# Pairing a binder with an exposed strand and a greasy helix

A protein surface that offers a strand beside a helix sets two chemical tasks at once. The strand's backbone wants hydrogen-bonding partners, while the nonpolar side chains nearby want to be covered without stranding their polar neighbors.

The target is an HTH asnC-type domain-containing protein from Bacteroidota. Every structure and binding effect described here is inferred by computation; none has been observed in an experiment.

Target sequence: MDTLDKTDLQILRTLQENARLTTKELAARVSLSSTPVFERLKRLESGGYIKKYIAVLDAEKLNQGFVVFCSVKLRRLNRDIAAEFTRMIQGIPEVTECYNISGSYDYLLKIHAPNMKYYQEFILNVLGTIDSLGSLESTFVMDEVKHEYGIHI

Starting binder sequence: RERLDIDAELVREGGRLRFYVDVEVLDEDGNVLVRLEDIEADEESKRREANGIRVELEPSRVTPDRATLIISIRLNGLELRFRYAFRARRRRR

In the starting model, the binder's last strand (residues 78 to 85) pairs with the target strand from Gly134 to Phe140. Around it lie the target's nonpolar Met116, Ile123 and Leu124, and its polar Gln120, Asn125 and Glu137. This starting design is the first running best.

## 1. Valine at position 84

Problem: Binder Tyr84, on the last strand, packs on target Met116 and Phe140 and hydrogen-bonds to Gln120. How would valine in place of Tyr84 change the interaction with the target?

Solution: It likely wouldn't change it, by prediction, so the running best stays. Val84 keeps only the Phe140 contact. Binder Leu4 and Leu80 gain packing on Leu124 and Ile123, which may offset the loss.

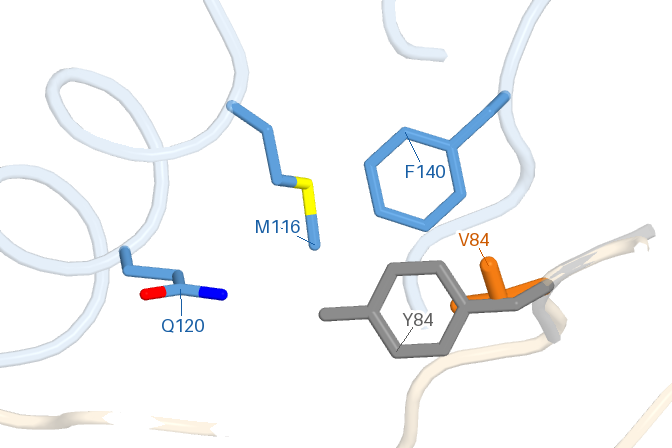
Valine in place of Tyr84, near target Met116, Gln120 and Phe140; old side chain gray, new one orange, target residues blue. These views use one predicted model apiece and draw its polar contacts as dashes; some don't hold up in repeat predictions, and the text doesn't count them.

## 2. Positions 2, 6, 82 and 84

Problem: This candidate puts lysine in place of Glu2, methionine in place of Ile6, leucine in place of Phe82 and arginine in place of Tyr84. Does the set make the binder stick better to the target?

Solution: No, predicted binding stays roughly where it was, and none of the four is kept. Lys2 keeps its packing on Leu124 and its backbone hydrogen bond to Asn125. Leu82 loses Ile123 and Ser138, and Arg84 loses Met116 and Gln120, though both still pack on Phe140. The set hides what each substitution does alone.

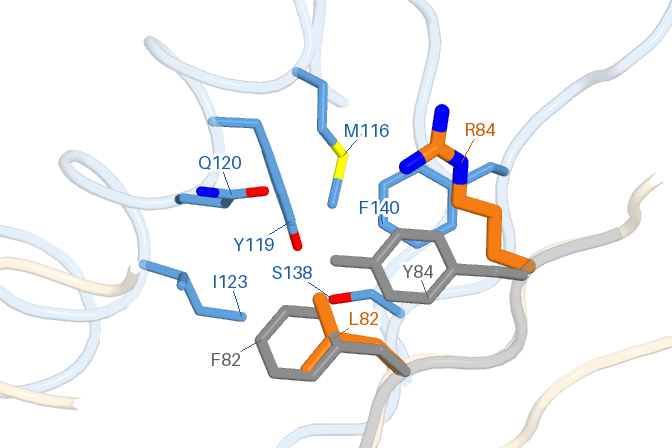
Leucine in place of Phe82 and arginine in place of Tyr84, near target Met116, Tyr119, Gln120, Ile123, Ser138 and Phe140.

## 3. Positions 2 and 84

Problem: Would tyrosine in place of Glu2, together with glutamate in place of Tyr84, be considered an affinity-maturing change?

Solution: No, affinity is predicted to stay flat, and the running best is unchanged. Tyr2 repeats the contacts of Glu2 with Leu124 and Asn125. Glu84 still packs on Met116 and Phe140 but loses the hydrogen bond to Gln120. Leu80 gains packing on Ile123, a possible compensation.

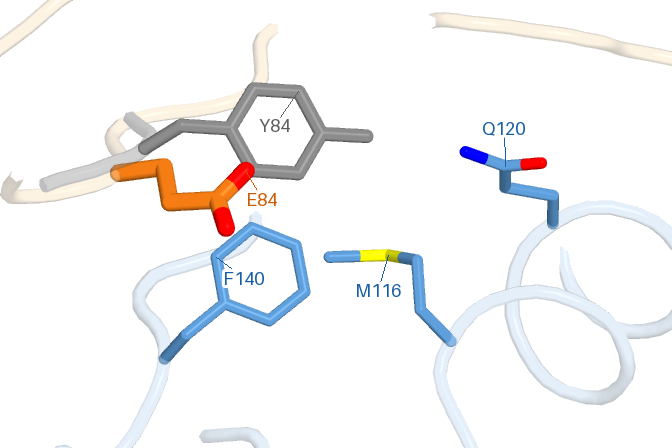
Glutamate in place of Tyr84, near target Met116, Gln120 and Phe140.

## 4. Leucine at position 6

Problem: Ile6, on the binder's first strand, makes only slight contact with target Gln120. How would leucine in place of Ile6 change the interaction?

Solution: The prediction is that it wouldn't, and Ile6 stays. Leu6 makes the same slight contact. The two side chains are equal in size and both nonpolar, so a flat result is unsurprising.

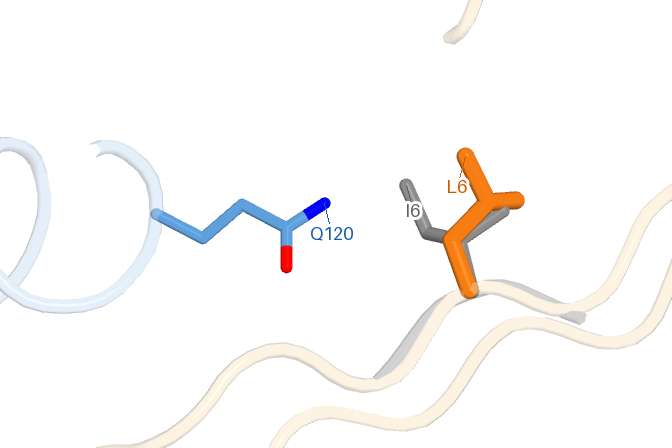
Leucine in place of Ile6, near target Gln120.

## 5. Positions 6 and 82

Problem: Phe82, on the last strand, packs on target Ile123, Ser138 and Phe140. Does alanine in place of Ile6, combined with methionine in place of Phe82, make the binder stick better?

Solution: No, it is predicted to make binding worse, so both are dropped. Met82 keeps Phe140 but loses Ile123 and Ser138, while Ala6 still just grazes Gln120. Lost packing at 82 may contribute, but leucine there lost the same contacts in a set that held level. The pair leaves the cause open.

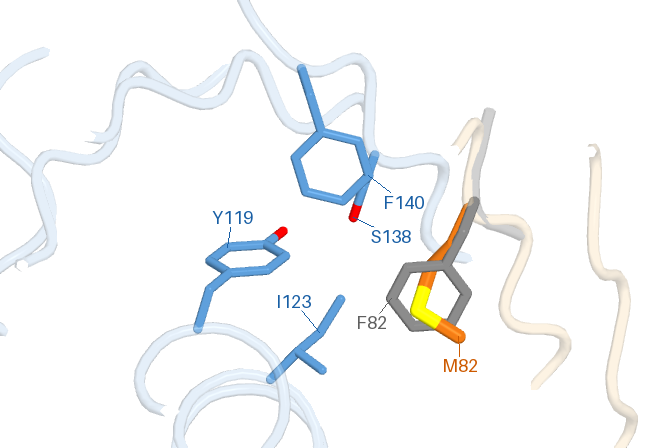
Methionine in place of Phe82, near target Tyr119, Ile123, Ser138 and Phe140.

## 6. Glutamine at position 81

Problem: Arg81, on the last strand, forms a salt bridge with target Glu137 and a hydrogen bond to Tyr105. Would glutamine in place of Arg81 count as affinity-maturing?

Solution: No, it is predicted to erode affinity, and Arg81 stays. Gln81 keeps the backbone hydrogen bonds with Leu136 and Ser138 and still packs on Glu137, but the salt bridge and the Tyr105 bond are gone. Glutamine is uncharged, so losing the charge pairing is a likely reason.

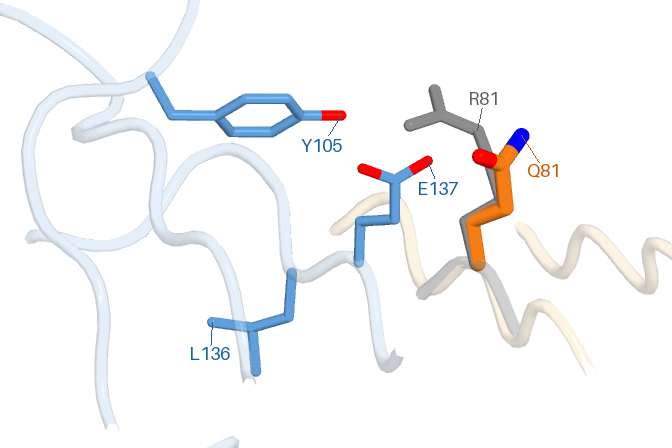
Glutamine in place of Arg81, near target Tyr105, Leu136 and Glu137.

## 7. Positions 4, 79, 84 and 85

Problem: This candidate carries isoleucine in place of Leu4, proline in place of Glu79, phenylalanine in place of Tyr84 and proline in place of Ala85. How would the set change the interaction?

Solution: It likely wouldn't, according to the model, and the running best stands. Ile4 packs on Leu124 instead of Gln120. Pro79 loses its backbone bond with Gly134 but keeps the one with Leu136. Phe84 has no hydroxyl and loses Gln120, yet still covers Met116 and Phe140. Pro85 stays packed on Met142. Any individual gains or costs are hidden in the total.

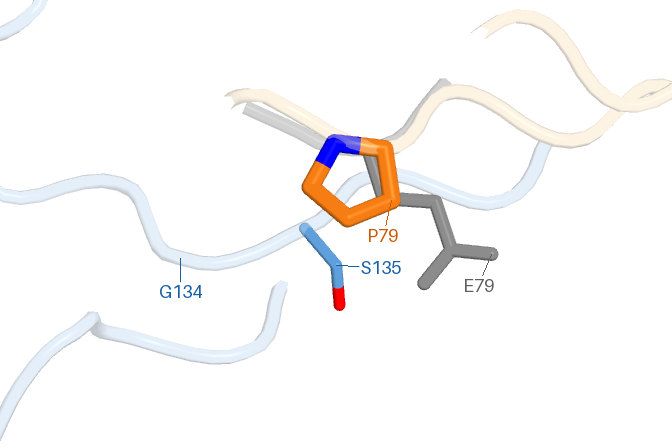
Proline in place of Glu79, near target Gly134 and Ser135.

## 8. Alanine at position 1

Problem: Arg1, in the loop at the binder's start, only brushes target Asn125. Does alanine in place of Arg1 make the binder stick better?

Solution: No, predicted binding stays about level, and Arg1 remains. Ala1 packs on Asn125 in the model. With so little contact to begin with, there was probably little to lose.

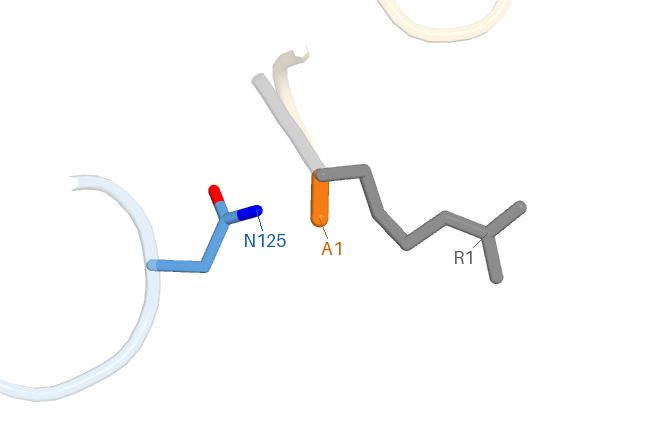
Alanine in place of Arg1, near target Asn125.

## 9. Positions 11 and 74

Problem: Val11 and Arg74 sit on the binder's first and sixth strands, without steady target contact. Would isoleucine in place of Val11 plus leucine in place of Arg74 be an affinity-maturing change?

Solution: Yes, the pair is predicted to improve affinity, and both substitutions are carried forward. Neither new residue touches the target steadily, so the contacts don't explain the gain, nor can it be assigned to one of them.

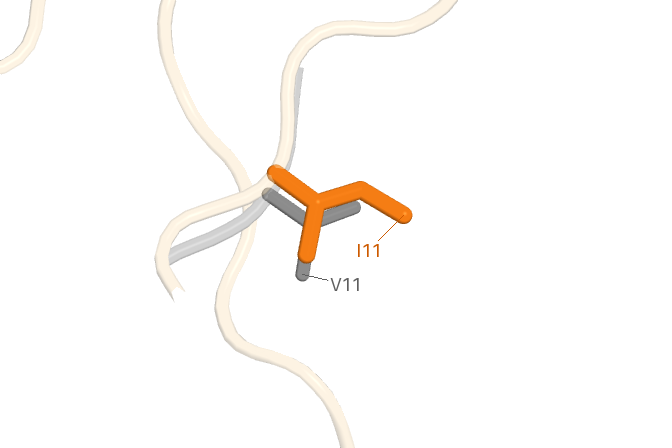
Isoleucine in place of Val11, with no target residue close enough to be drawn.

## 10. Methionine at position 86

Problem: Phe86 lies at the end of the last strand, again without steady target contact. How would methionine in place of Phe86 change the interaction?

Solution: It is predicted to strengthen it, and Met86 joins the running best. Met86 makes no steady target contact either, so the interface offers no explanation.

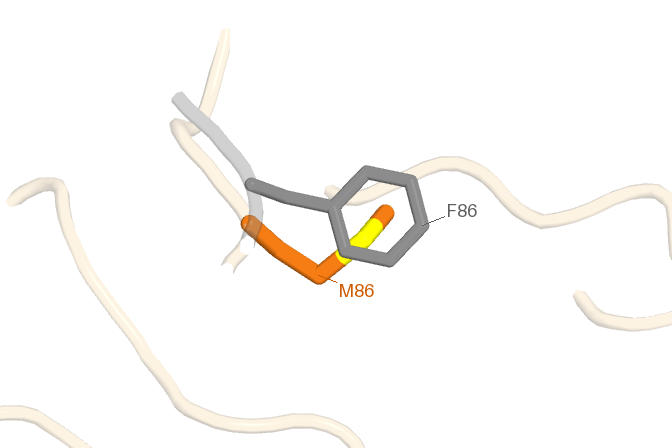
Methionine in place of Phe86, with no target residue close enough to be drawn.

## 11. Positions 1, 2, 6 and 78

Problem: Leu78, on the last strand, packs on target Gly128, Leu133, Gly134 and Ser135. Does phenylalanine in place of Leu78, with lysine in place of Arg1, serine in place of Glu2 and alanine in place of Ile6, make the binder stick better?

Solution: No, binding is predicted to be much worse, and all four are dropped. The model no longer places the binder reliably on the target, so the new contacts can't be read. Phenylalanine is bulkier than leucine and may fit poorly at 78, but the other three changes could share the blame.

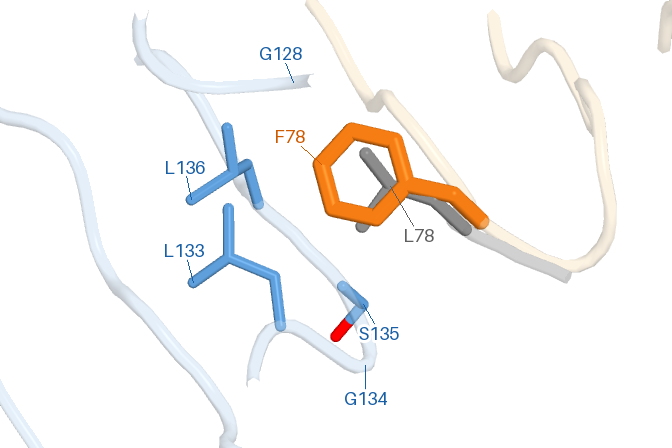
Phenylalanine in place of Leu78, near target Gly128, Leu133, Gly134, Ser135 and Leu136.

## 12. Positions 78 and 79

Problem: Would lysine in place of Leu78, along with lysine in place of Glu79, count as affinity-maturing?

Solution: No, the pair is predicted to erode affinity, and neither is kept. The Lys78 side chain hydrogen-bonds to the backbone of target Ile130 and Leu133, but its packing on Gly134 and Ser135 is lost. Lys79 keeps its predecessor's contacts. Elsewhere, Glu2 loses its bond to Asn125 and Tyr84 its bond to Gln120. Placing a charge where a nonpolar side chain had packed may be costly, though the pair was not separated.

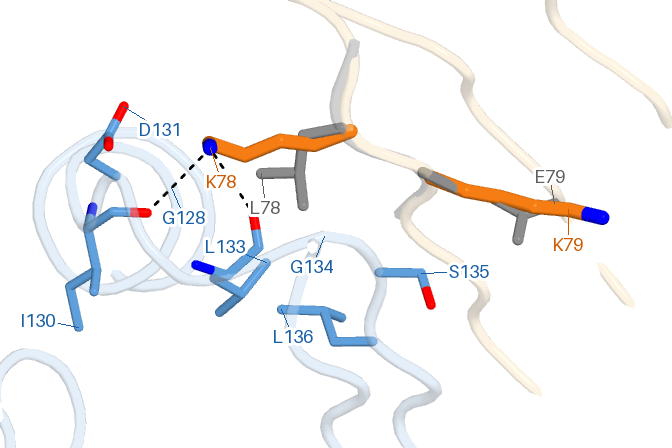
Lysine in place of both Leu78 and Glu79, near target Gly128, Ile130, Asp131, Leu133, Gly134, Ser135 and Leu136.

## 13. Positions 2, 22, 44 and 84

Problem: This candidate combines glutamine in place of Glu2, arginine in place of Asp22, proline in place of Glu44 and leucine in place of Tyr84. How would it change the interaction?

Solution: It is predicted to strengthen it, and all four are carried forward. Gln2 keeps the backbone bond to Asn125. Leu84 gives up Met116 and Gln120 but holds Phe140, while Phe82 gains Met116 and Ile6 gains packing and a backbone bond to Gln120. Positions 22 and 44 have no steady target contact. The gain belongs to the set.

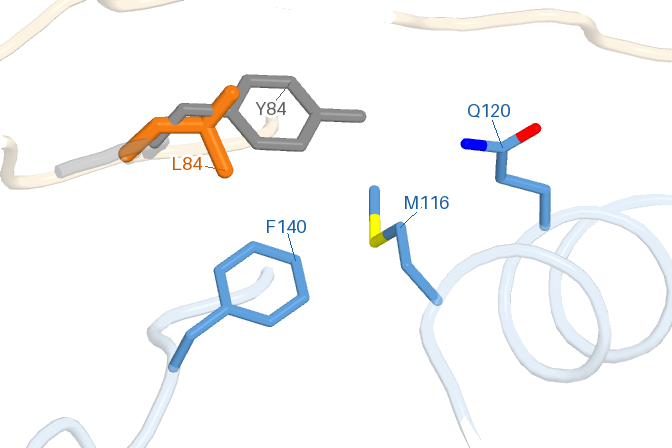
Leucine in place of Tyr84, near target Met116, Gln120 and Phe140.

## 14. Positions 82 and 84

Problem: In the running best, Phe82 packs on target Met116, Tyr119, Ile123 and Phe140. Does valine in place of Phe82, paired with tryptophan in place of Leu84, make the binder stick better?

Solution: No, it is predicted to make binding far worse, and the pair is dropped. Val82 reaches only Phe140. Trp84 adds packing on Met116, but the Gln2 bond to Asn125 and Leu78's packing on Gly128 disappear. Valine is much smaller than phenylalanine, so lost coverage is a plausible cause, but tryptophan's part is unresolved.

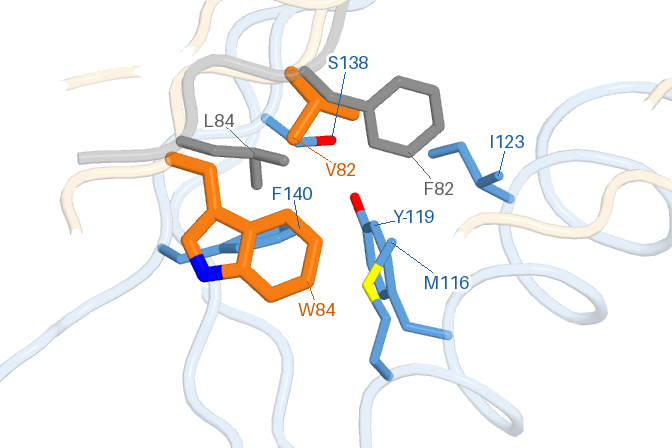
Valine in place of Phe82 and tryptophan in place of Leu84, near target Met116, Tyr119, Ile123, Ser138 and Phe140.

## 15. Tyrosine at position 2

Problem: Gln2, in the opening loop, holds target Asn125 through its backbone. Would tyrosine in place of Gln2 be considered affinity-maturing?

Solution: No, affinity is predicted to stay flat, and Gln2 remains. Tyr2 keeps the backbone bond and adds packing on Leu124, but the extra contact brings no predicted gain.

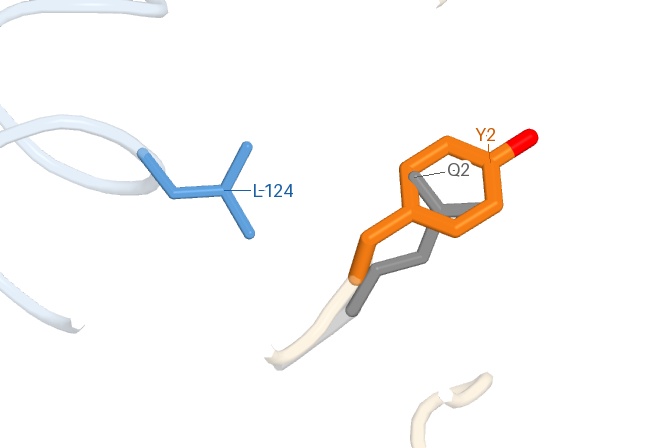
Tyrosine in place of Gln2, near target Leu124.

## The overall best

The best design is therefore the candidate with glutamine at 2, isoleucine at 11, arginine at 22, proline at 44, leucine at 74, leucine at 84 and methionine at 86. It is predicted to bind far better than the starting design.

Final binder sequence: RQRLDIDAELIREGGRLRFYVRVEVLDEDGNVLVRLEDIEADEPSKRREANGIRVELEPSRVTPDRATLIISILLNGLELRFRLAMRARRRRR

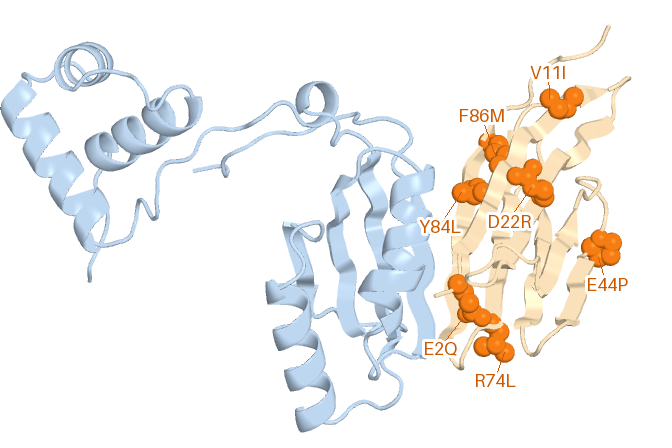
The whole final complex, with the target pale blue, the binder pale orange and the side chains that differ from the start shown as orange spheres.

## What this target wants from a binder

The predictions favor a last strand that pairs with the target's Gly134 to Phe140 backbone and carries the right side chains.

Position 81 gives the clearest lesson: keep arginine facing Glu137 and Tyr105, since glutamine alone was predicted to weaken binding. Position 82 favors a large aromatic over Met116, Tyr119, Ile123 and Phe140. Methionine and valine appeared in weaker pairs, although leucine was tolerated within a set. Position 78 seems to want leucine; phenylalanine and lysine both appeared in losing combinations.

Position 84 is forgiving. Valine alone held level, and leucine belonged to an improved set, so the Gln120 hydrogen bond looks dispensable. Tryptophan there remains suspect, not condemned. Position 2 mostly contributes through its backbone and accepts several side chains. At position 6, leucine matches isoleucine, while alanine appeared only in losing sets.

Avoid giving up the charge at 81 or shrinking the aromatic at 82. Look beyond the interface too: changes at 11 and 74 together, and at 86 alone, were predicted to help without touching the target, for reasons the contacts don't reveal.